# Reading a nanobody interface with a PqqD family protein

The target is a PqqD family protein from Roseobacteraceae, possibly one domain of it. The site is largely helical and includes a loop, with nonpolar residues among charged ones.

Target sequence: MARLLRQNEWLDVRQLEGQIFLIDEEGGRIHHLNETASALWRLLDTPATRKEVVAEFRFLFPEEDPVRLKSAIKGLLRDLVETGILKKSERQPPD

Starting nanobody sequence: QVQLVESGGGSAQPGGSLRLSCAVSGSSFRNYAMGWFRQAPGKQRELVARITSPSGSTNYADSVKGRFTISRDNGWNTVYLQSNSLKPEDSAVYYCNVLAFDPERRSLDEYWGQGTQVTVSS

Predicted starting complex, target first:
Amino acid sequence: MARLLRQNEWLDVRQLEGQIFLIDEEGGRIHHLNETASALWRLLDTPATRKEVVAEFRFLFPEEDPVRLKSAIKGLLRDLVETGILKKSERQPPD
Amino acid sequence: QVQLVESGGGSAQPGGSLRLSCAVSGSSFRNYAMGWFRQAPGKQRELVARITSPSGSTNYADSVKGRFTISRDNGWNTVYLQSNSLKPEDSAVYYCNVLAFDPERRSLDEYWGQGTQVTVSS
Repeated sequence: MARLLRQNEWLDVRQLEGQIFLIDEEGGRIHHLNETASALWRLLDTPATRKEVVAEFRFLFPEEDPVRLKSAIKGLLRDLVETGILKKSERQPPD
Repeated sequence: QVQLVESGGGSAQPGGSLRLSCAVSGSSFRNYAMGWFRQAPGKQRELVARITSPSGSTNYADSVKGRFTISRDNGWNTVYLQSNSLKPEDSAVYYCNVLAFDPERRSLDEYWGQGTQVTVSS
């Protein structure tokens, strides 16, 4: 079953002169999103599976090599999930 | 250095029209999507319209369908937003946006213009 990717709703979003800052008050962290991360964050205003995100990018960049595009998007999404900027479908919370 | 310069904003009466332009310079991107977003005071920025390269496929927010038309020139240096049947709720700062894939850097790059004000009197 494909899992949904979504913006982490626990982060407070601030935009300053076109730059996105995500504030994790509970964790005491601020994420300053680079241009790539900002673009992916914005595209996930509506939750989507990884496959759906790749399909959206293939629509947006139809002349790009599809193997390279898929590999790049999968890696970028993985990195954003690992940093806590995005999250996967809801799981039972840790104890 | 990529630059996006919007023009064509201003004041209009309800039912009027404005044509927004965004000139893109400083780039030779082969694959990119262009679009318009808008943001009214106290509201979230929202997508208005997008046009893809090279297919020219378009996508519109429901609130502007049938009233706004996005288009581009043949050289892909300029994107336009023809905004017809304007309403007071269309008042906002309109931002040009380019989303590009850079295969050499394995990155997605996003560019914004400085914004142009559209004001529709009530």

Numbering is sequential along each chain, not an antibody scheme. All structures and outcomes here are computed rather than measured. Each round makes replacements in the parent, the best binder design so far, and is compared with it.

## Round 1

What happens with p.Phe101Tyr and p.Glu110Thr in CDR3?

Prediction: The pair is predicted to be harmful, so the parent stays. Phe101 lies against target Phe61, Leu69 and Ala72, while Glu110 forms a salt bridge with target Arg42. The variant has no reliable pose. Either the added hydroxyl at 101 or the lost charge could be responsible.

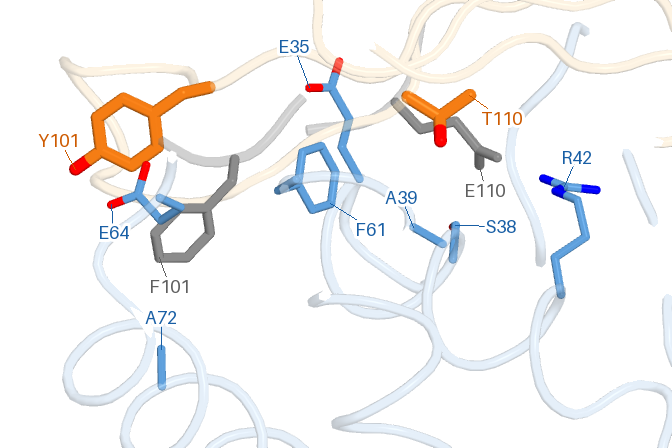
p.Phe101Tyr and p.Glu110Thr overlaid on the parent's pose near target Phe61 and Arg42, with old side chains gray, new ones orange and target residues blue. Each close-up shows one of several predicted models, with close polar atoms joined by dashes; the text counts only contacts that most of the models share.

## Round 2

How does p.Leu108Ile in CDR3 fare?

Prediction: It is predicted to be very helpful and is carried forward. Ile108 keeps contact with target Thr36, Leu40 and Phe57, trades Phe61 for Ala39, and loses one backbone hydrogen bond to Thr36. Binder Phe101 now reaches target Phe57, and binder Arg106 reaches target Leu76. Branching nearer the backbone may seat the whole loop better.

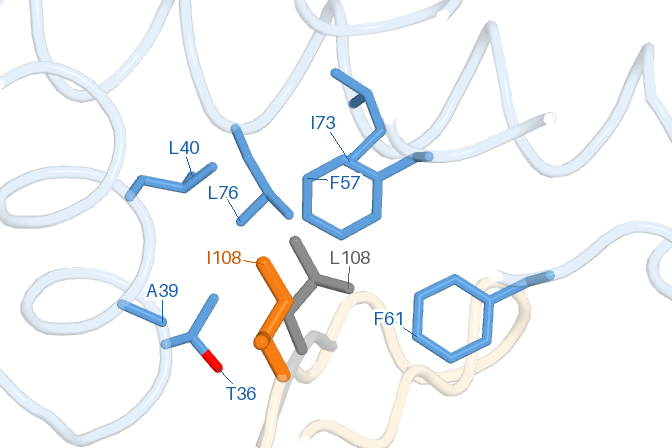
p.Leu108Ile with target Thr36, Ala39, Leu40 and Phe57.

## Round 3

What does p.Phe101Tyr do alone?

Prediction: This CDR3 replacement is predicted to be harmful and is dropped. Tyrosine keeps target Phe61 and Leu69 but exchanges Phe57 and Ile73 for Glu64. Binder Glu104 also loses its salt bridge to target Arg68. The hydroxyl probably draws the ring out of a nonpolar pocket.

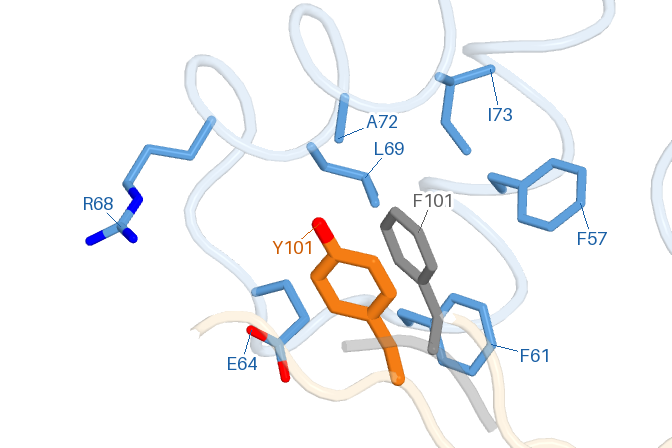
p.Phe101Tyr with target Phe57, Phe61, Glu64 and Ile73.

## Round 4

What follows from p.Asn31Tyr and p.Tyr32Ile in CDR1?

Prediction: Together they are predicted to be very harmful, leaving the parent unchanged. Asn31 hydrogen-bonds to target Glu64, and Tyr32 grazes target Phe61. The variant cannot be placed with confidence, so a lost bond cannot be distinguished from a reshaped loop.

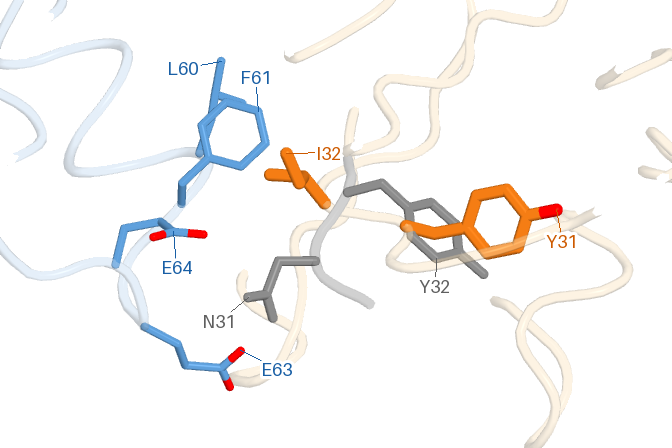
p.Asn31Tyr and p.Tyr32Ile overlaid on the parent's pose near target Phe61 and Glu64.

## Round 5

What is the effect of p.Arg106Leu in CDR3?

Prediction: It is predicted to be strongly harmful and is discarded. Arg106 rests on target Ala72 and Leu76, whereas leucine meets Arg68 and Ala72. Binder Phe101 also loses target Phe57 and Ile73. Arginine's long stem may supply nonpolar reach that leucine lacks.

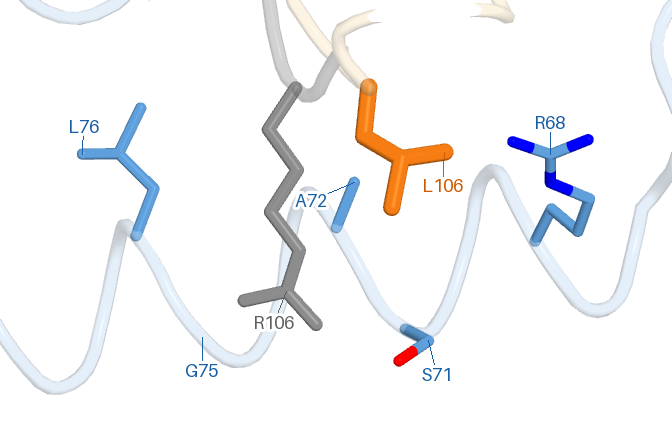
p.Arg106Leu with target Arg68, Ala72 and Leu76.

## Round 6

How does p.Glu110Asp in CDR3 compare?

Prediction: The shorter acid is predicted to be helpful and enters the parent. It preserves the salt bridge to target Arg42 and exchanges a backbone hydrogen bond to target Glu35 for packing on Ala39. Binder Ile108 regains its backbone-to-backbone bond with target Thr36, suggesting a snugger loop.

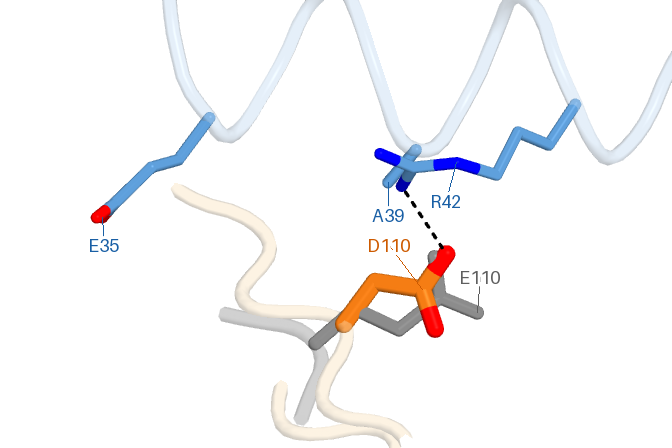
p.Glu110Asp with target Glu35, Ala39 and Arg42.

## Round 7

What about p.Thr52Ser and p.Asn59Leu in CDR2, with p.Phe101Val and p.Ile108Leu in CDR3?

Prediction: The set is predicted to be very harmful, and none is kept. No dependable pose emerges. In the parent, binder Thr52 and Asn59 touch target Leu60 and Phe59 respectively, while binder Phe101 and Ile108 share target Phe57. Shrinking the ring and undoing round 2 are plausible but untested causes.

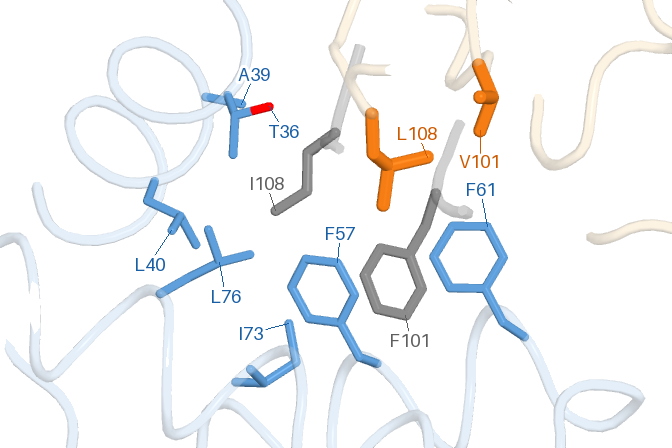
p.Phe101Val and p.Ile108Leu overlaid on the parent's pose near target Leu40, Phe57 and Phe61.

## Round 8

What does p.Phe101Thr in CDR3 bring?

Prediction: It is predicted to be severely harmful, so phenylalanine remains. The ring contacts target Phe57, Phe61, Leu69, Ala72 and Ile73; with threonine, the pose becomes uncertain. A small polar side chain presumably leaves this pocket unfilled.

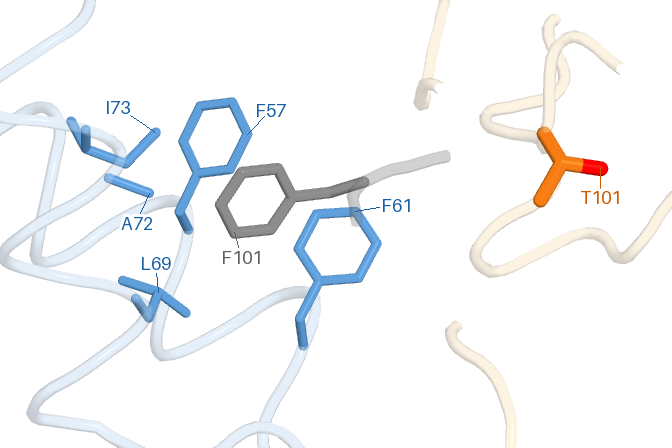
p.Phe101Thr overlaid on the parent's pose near target Phe57, Phe61 and Leu69.

## Round 9

How do p.Ser107Ala and p.Asp109Asn in CDR3 fare?

Prediction: The pair is predicted to be helpful, and both are retained. Binder position 107 only brushes target Thr36, before and after. Asp109 sits near the likewise negative target Glu35, whereas neutral Asn109 hydrogen-bonds to it. Relieved repulsion is a likely explanation, though neither replacement is tested alone.

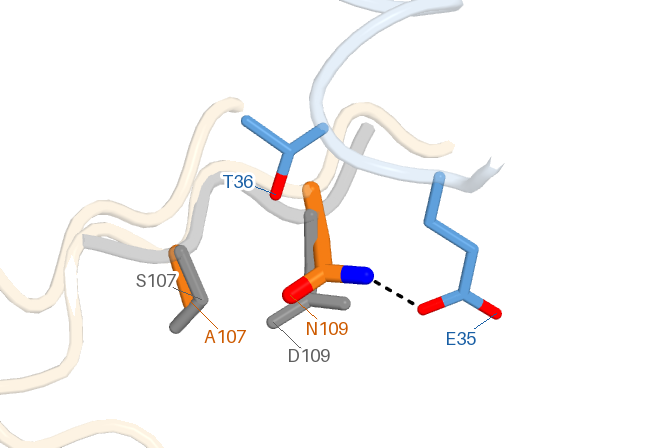
p.Ser107Ala and p.Asp109Asn with target Glu35 and Thr36.

## Round 10

What results from p.Arg50Lys, p.Thr52Gly and p.Ser57Asp in CDR2, plus p.Asp110Glu in CDR3?

Prediction: The combination is predicted to be helpful and becomes the parent. Lys50 keeps the salt bridge to target Glu56 and shifts its packing from Leu60 to Phe59. Binder position 57 stays on target Phe59, and Glu110 still pairs with target Arg42.

Gly52 largely gives up threonine's contact with target Leu60, but binder Ser53 gains a backbone bond to that residue and binder Ala33 meets target Phe61. Glycine may allow a closer approach, although credit belongs to the group, which even reverses round 6.

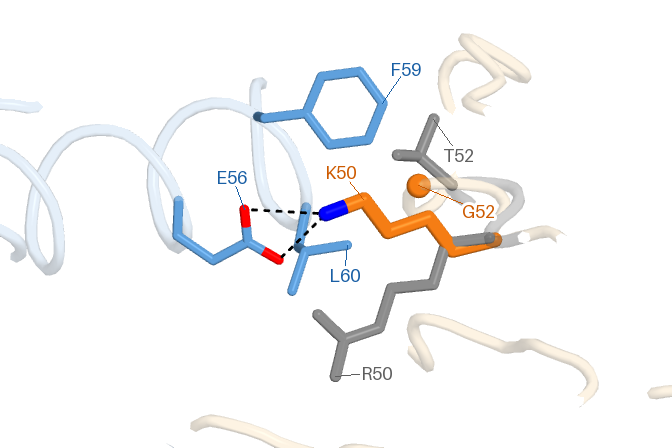
p.Arg50Lys and p.Thr52Gly with target Glu56, Phe59 and Leu60.

## Round 11

What happens with p.Ser53Val in CDR2 and p.Glu104Asn in CDR3?

Prediction: They are predicted to be very harmful and are set aside. Asn104 turns a glancing contact with target Arg68 into a hydrogen bond. Val53, however, loses serine's backbone bond to target Leu60, and binder Lys50 and Asn59 leave target Phe59. A displaced CDR2 may outweigh the new bond.

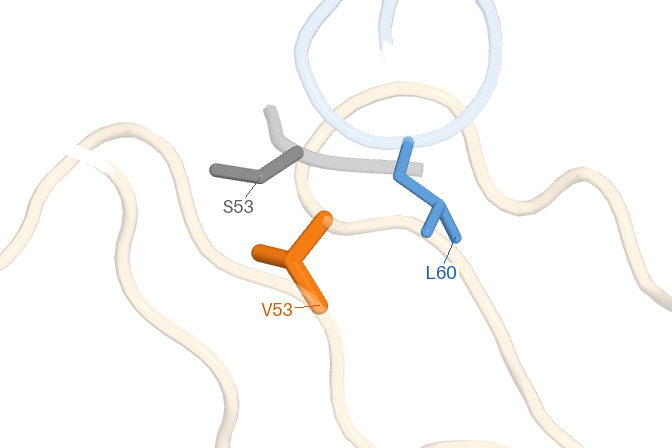
p.Ser53Val with target Leu60.

## Round 12

What about p.Ser53His in CDR2, with p.Leu99Lys, p.Ala100Val and p.Pro103Asp in CDR3?

Prediction: This group is predicted to be strongly harmful; the parent stands. The variant has no trustworthy placement. In the parent, Ser53 bonds to target Leu60, Leu99 lies on target Phe57 and Phe61, Ala100 skims target Phe61, and Pro103 meets target Glu64 and Arg68. Putting lysine's charge against aromatic rings is one possible cost among several.

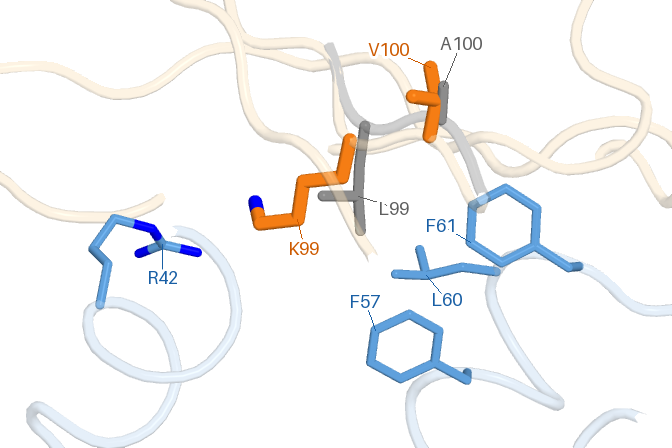
p.Leu99Lys and p.Ala100Val overlaid on the parent's pose near target Phe57 and Phe61.

## Round 13

How do p.Ala33Ile in CDR1, p.Pro54His and p.Asp57Glu in CDR2, and p.Ala100Ile in CDR3 fare?

Prediction: Jointly they are predicted to be very harmful and go no further. Both binder alanines border target Phe61, while binder Pro54 and Asp57 touch target Glu63 and Phe59 respectively. Every replacement adds bulk, so crowding could explain why no convincing pose appears.

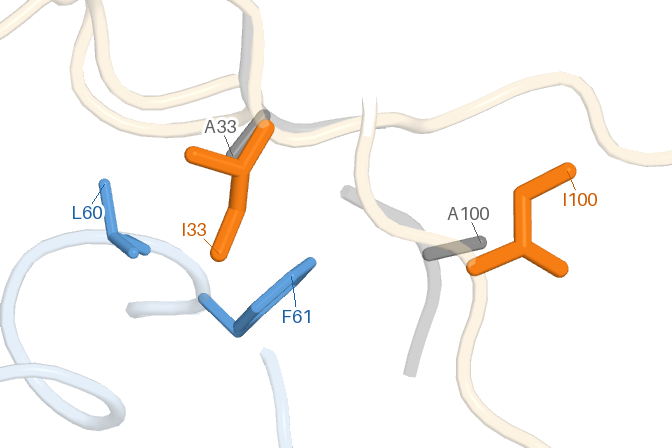
p.Ala33Ile and p.Ala100Ile overlaid on the parent's pose near target Leu60 and Phe61.

## Round 14

What does p.Phe101Met in CDR3 do?

Prediction: It is predicted to be very harmful and is not adopted. Methionine touches the same target residues, Phe57, Phe61, Leu69 and Ile73, so the contacts do not explain the result. A flat, rigid ring may fill the pocket better than a flexible chain.

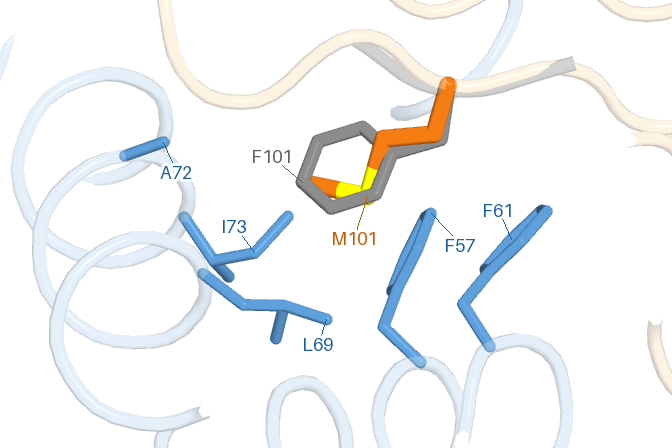
p.Phe101Met with target Phe57, Phe61, Leu69 and Ile73.

## Round 15

What is the effect of p.Asp57His in CDR2?

Prediction: Histidine is predicted to be harmful, so aspartate stays. Both lie against target Phe59. Binder Lys50 loses that contact, while binder Ser53 and Ser55 gain hydrogen bonds to target Glu63. These mixed changes offer no clear explanation.

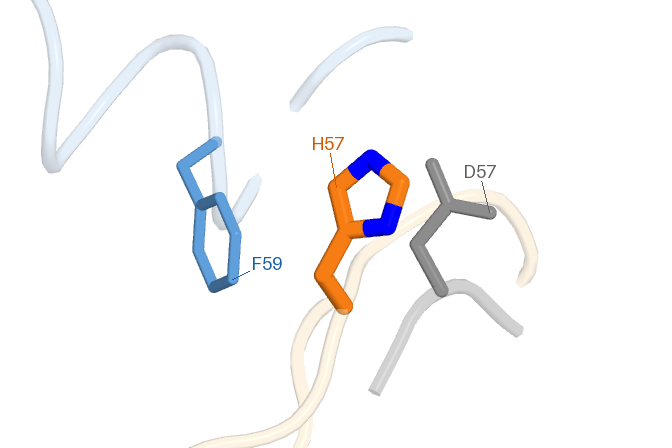
p.Asp57His with target Phe59.

## Round 16

What follows from p.Pro103Ile and p.Ile108His in CDR3?

Prediction: The pair is predicted to be severely harmful and is dropped. Pro103 sits against target Glu64 and Arg68, and Ile108 covers target Thr36, Ala39, Leu40 and Phe57. The variant's position is unresolved. Losing proline's rigidity or burying a polar ring could each matter.

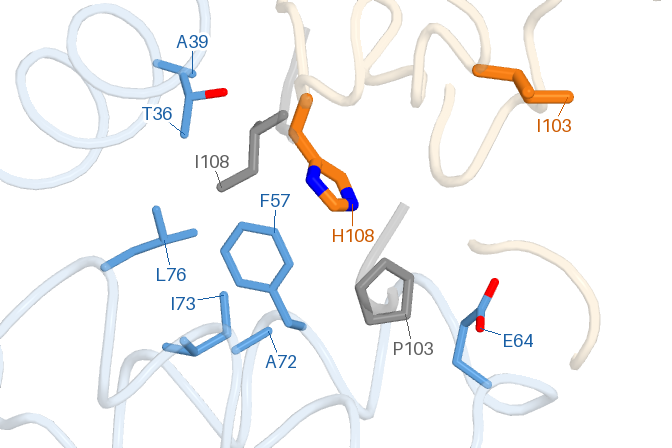
p.Pro103Ile and p.Ile108His overlaid on the parent's pose near target Thr36, Phe57 and Glu64.

## Round 17

How do p.Phe101Asn and p.Glu110Asp in CDR3 fare?

Prediction: They are predicted to be very harmful, and the parent is kept. Its Phe101 fills the pocket by target Phe57 and Phe61, and its Glu110 pairs with target Arg42; the variant lacks a credible pose. Since aspartate is favorable in round 6, the polar Asn101 is the likelier cause.

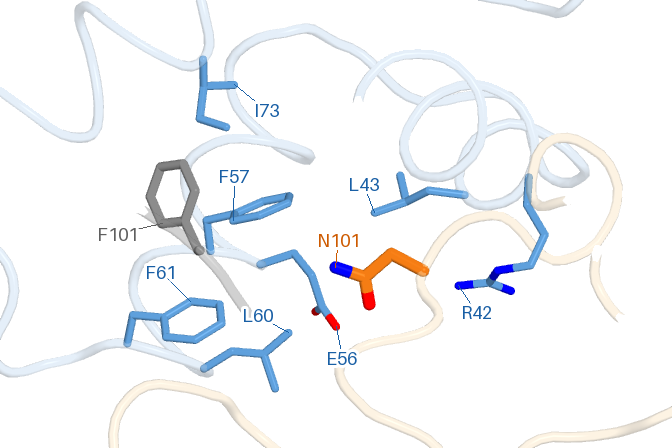
p.Phe101Asn overlaid on the parent's pose near target Phe57, Phe61 and Ile73.

## What does this target want from a binder?

The best design comes from round 10. It is predicted to be far better than the start, with a confidently modelled interface. It carries p.Arg50Lys, p.Thr52Gly, p.Ser57Asp, p.Ser107Ala, p.Leu108Ile and p.Asp109Asn.

Final sequence: QVQLVESGGGSAQPGGSLRLSCAVSGSSFRNYAMGWFRQAPGKQRELVAKIGSPSGDTNYADSVKGRFTISRDNGWNTVYLQSNSLKPEDSAVYYCNVLAFDPERRAINEYWGQGTQVTVSS

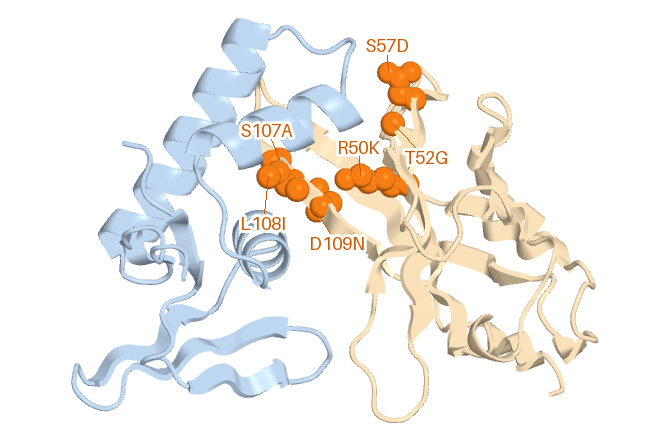
The whole final complex, with the target pale blue, the binder pale orange and side chains that differ from the start as orange spheres.

The predictions favor a nonpolar CDR3 core: Phe101 against target Phe57, Phe61, Leu69 and Ile73, Leu99 alongside, and Ile108 over target Thr36, Ala39 and Leu40. Binder Arg106 extends the contact to target Leu76.

Around that core, they favor an acid at binder position 110 for target Arg42, neutral Asn109 beside target Glu35, and a positive residue at binder position 50 for target Glu56. Small residues at binder positions 33, 52 and 53 appear to suit target Leu60 and Phe61, though that evidence comes from combined replacements.

They argue against tyrosine, threonine or methionine at binder position 101, leucine at 106 and histidine at 57, and more tentatively against added bulk beside target Phe61.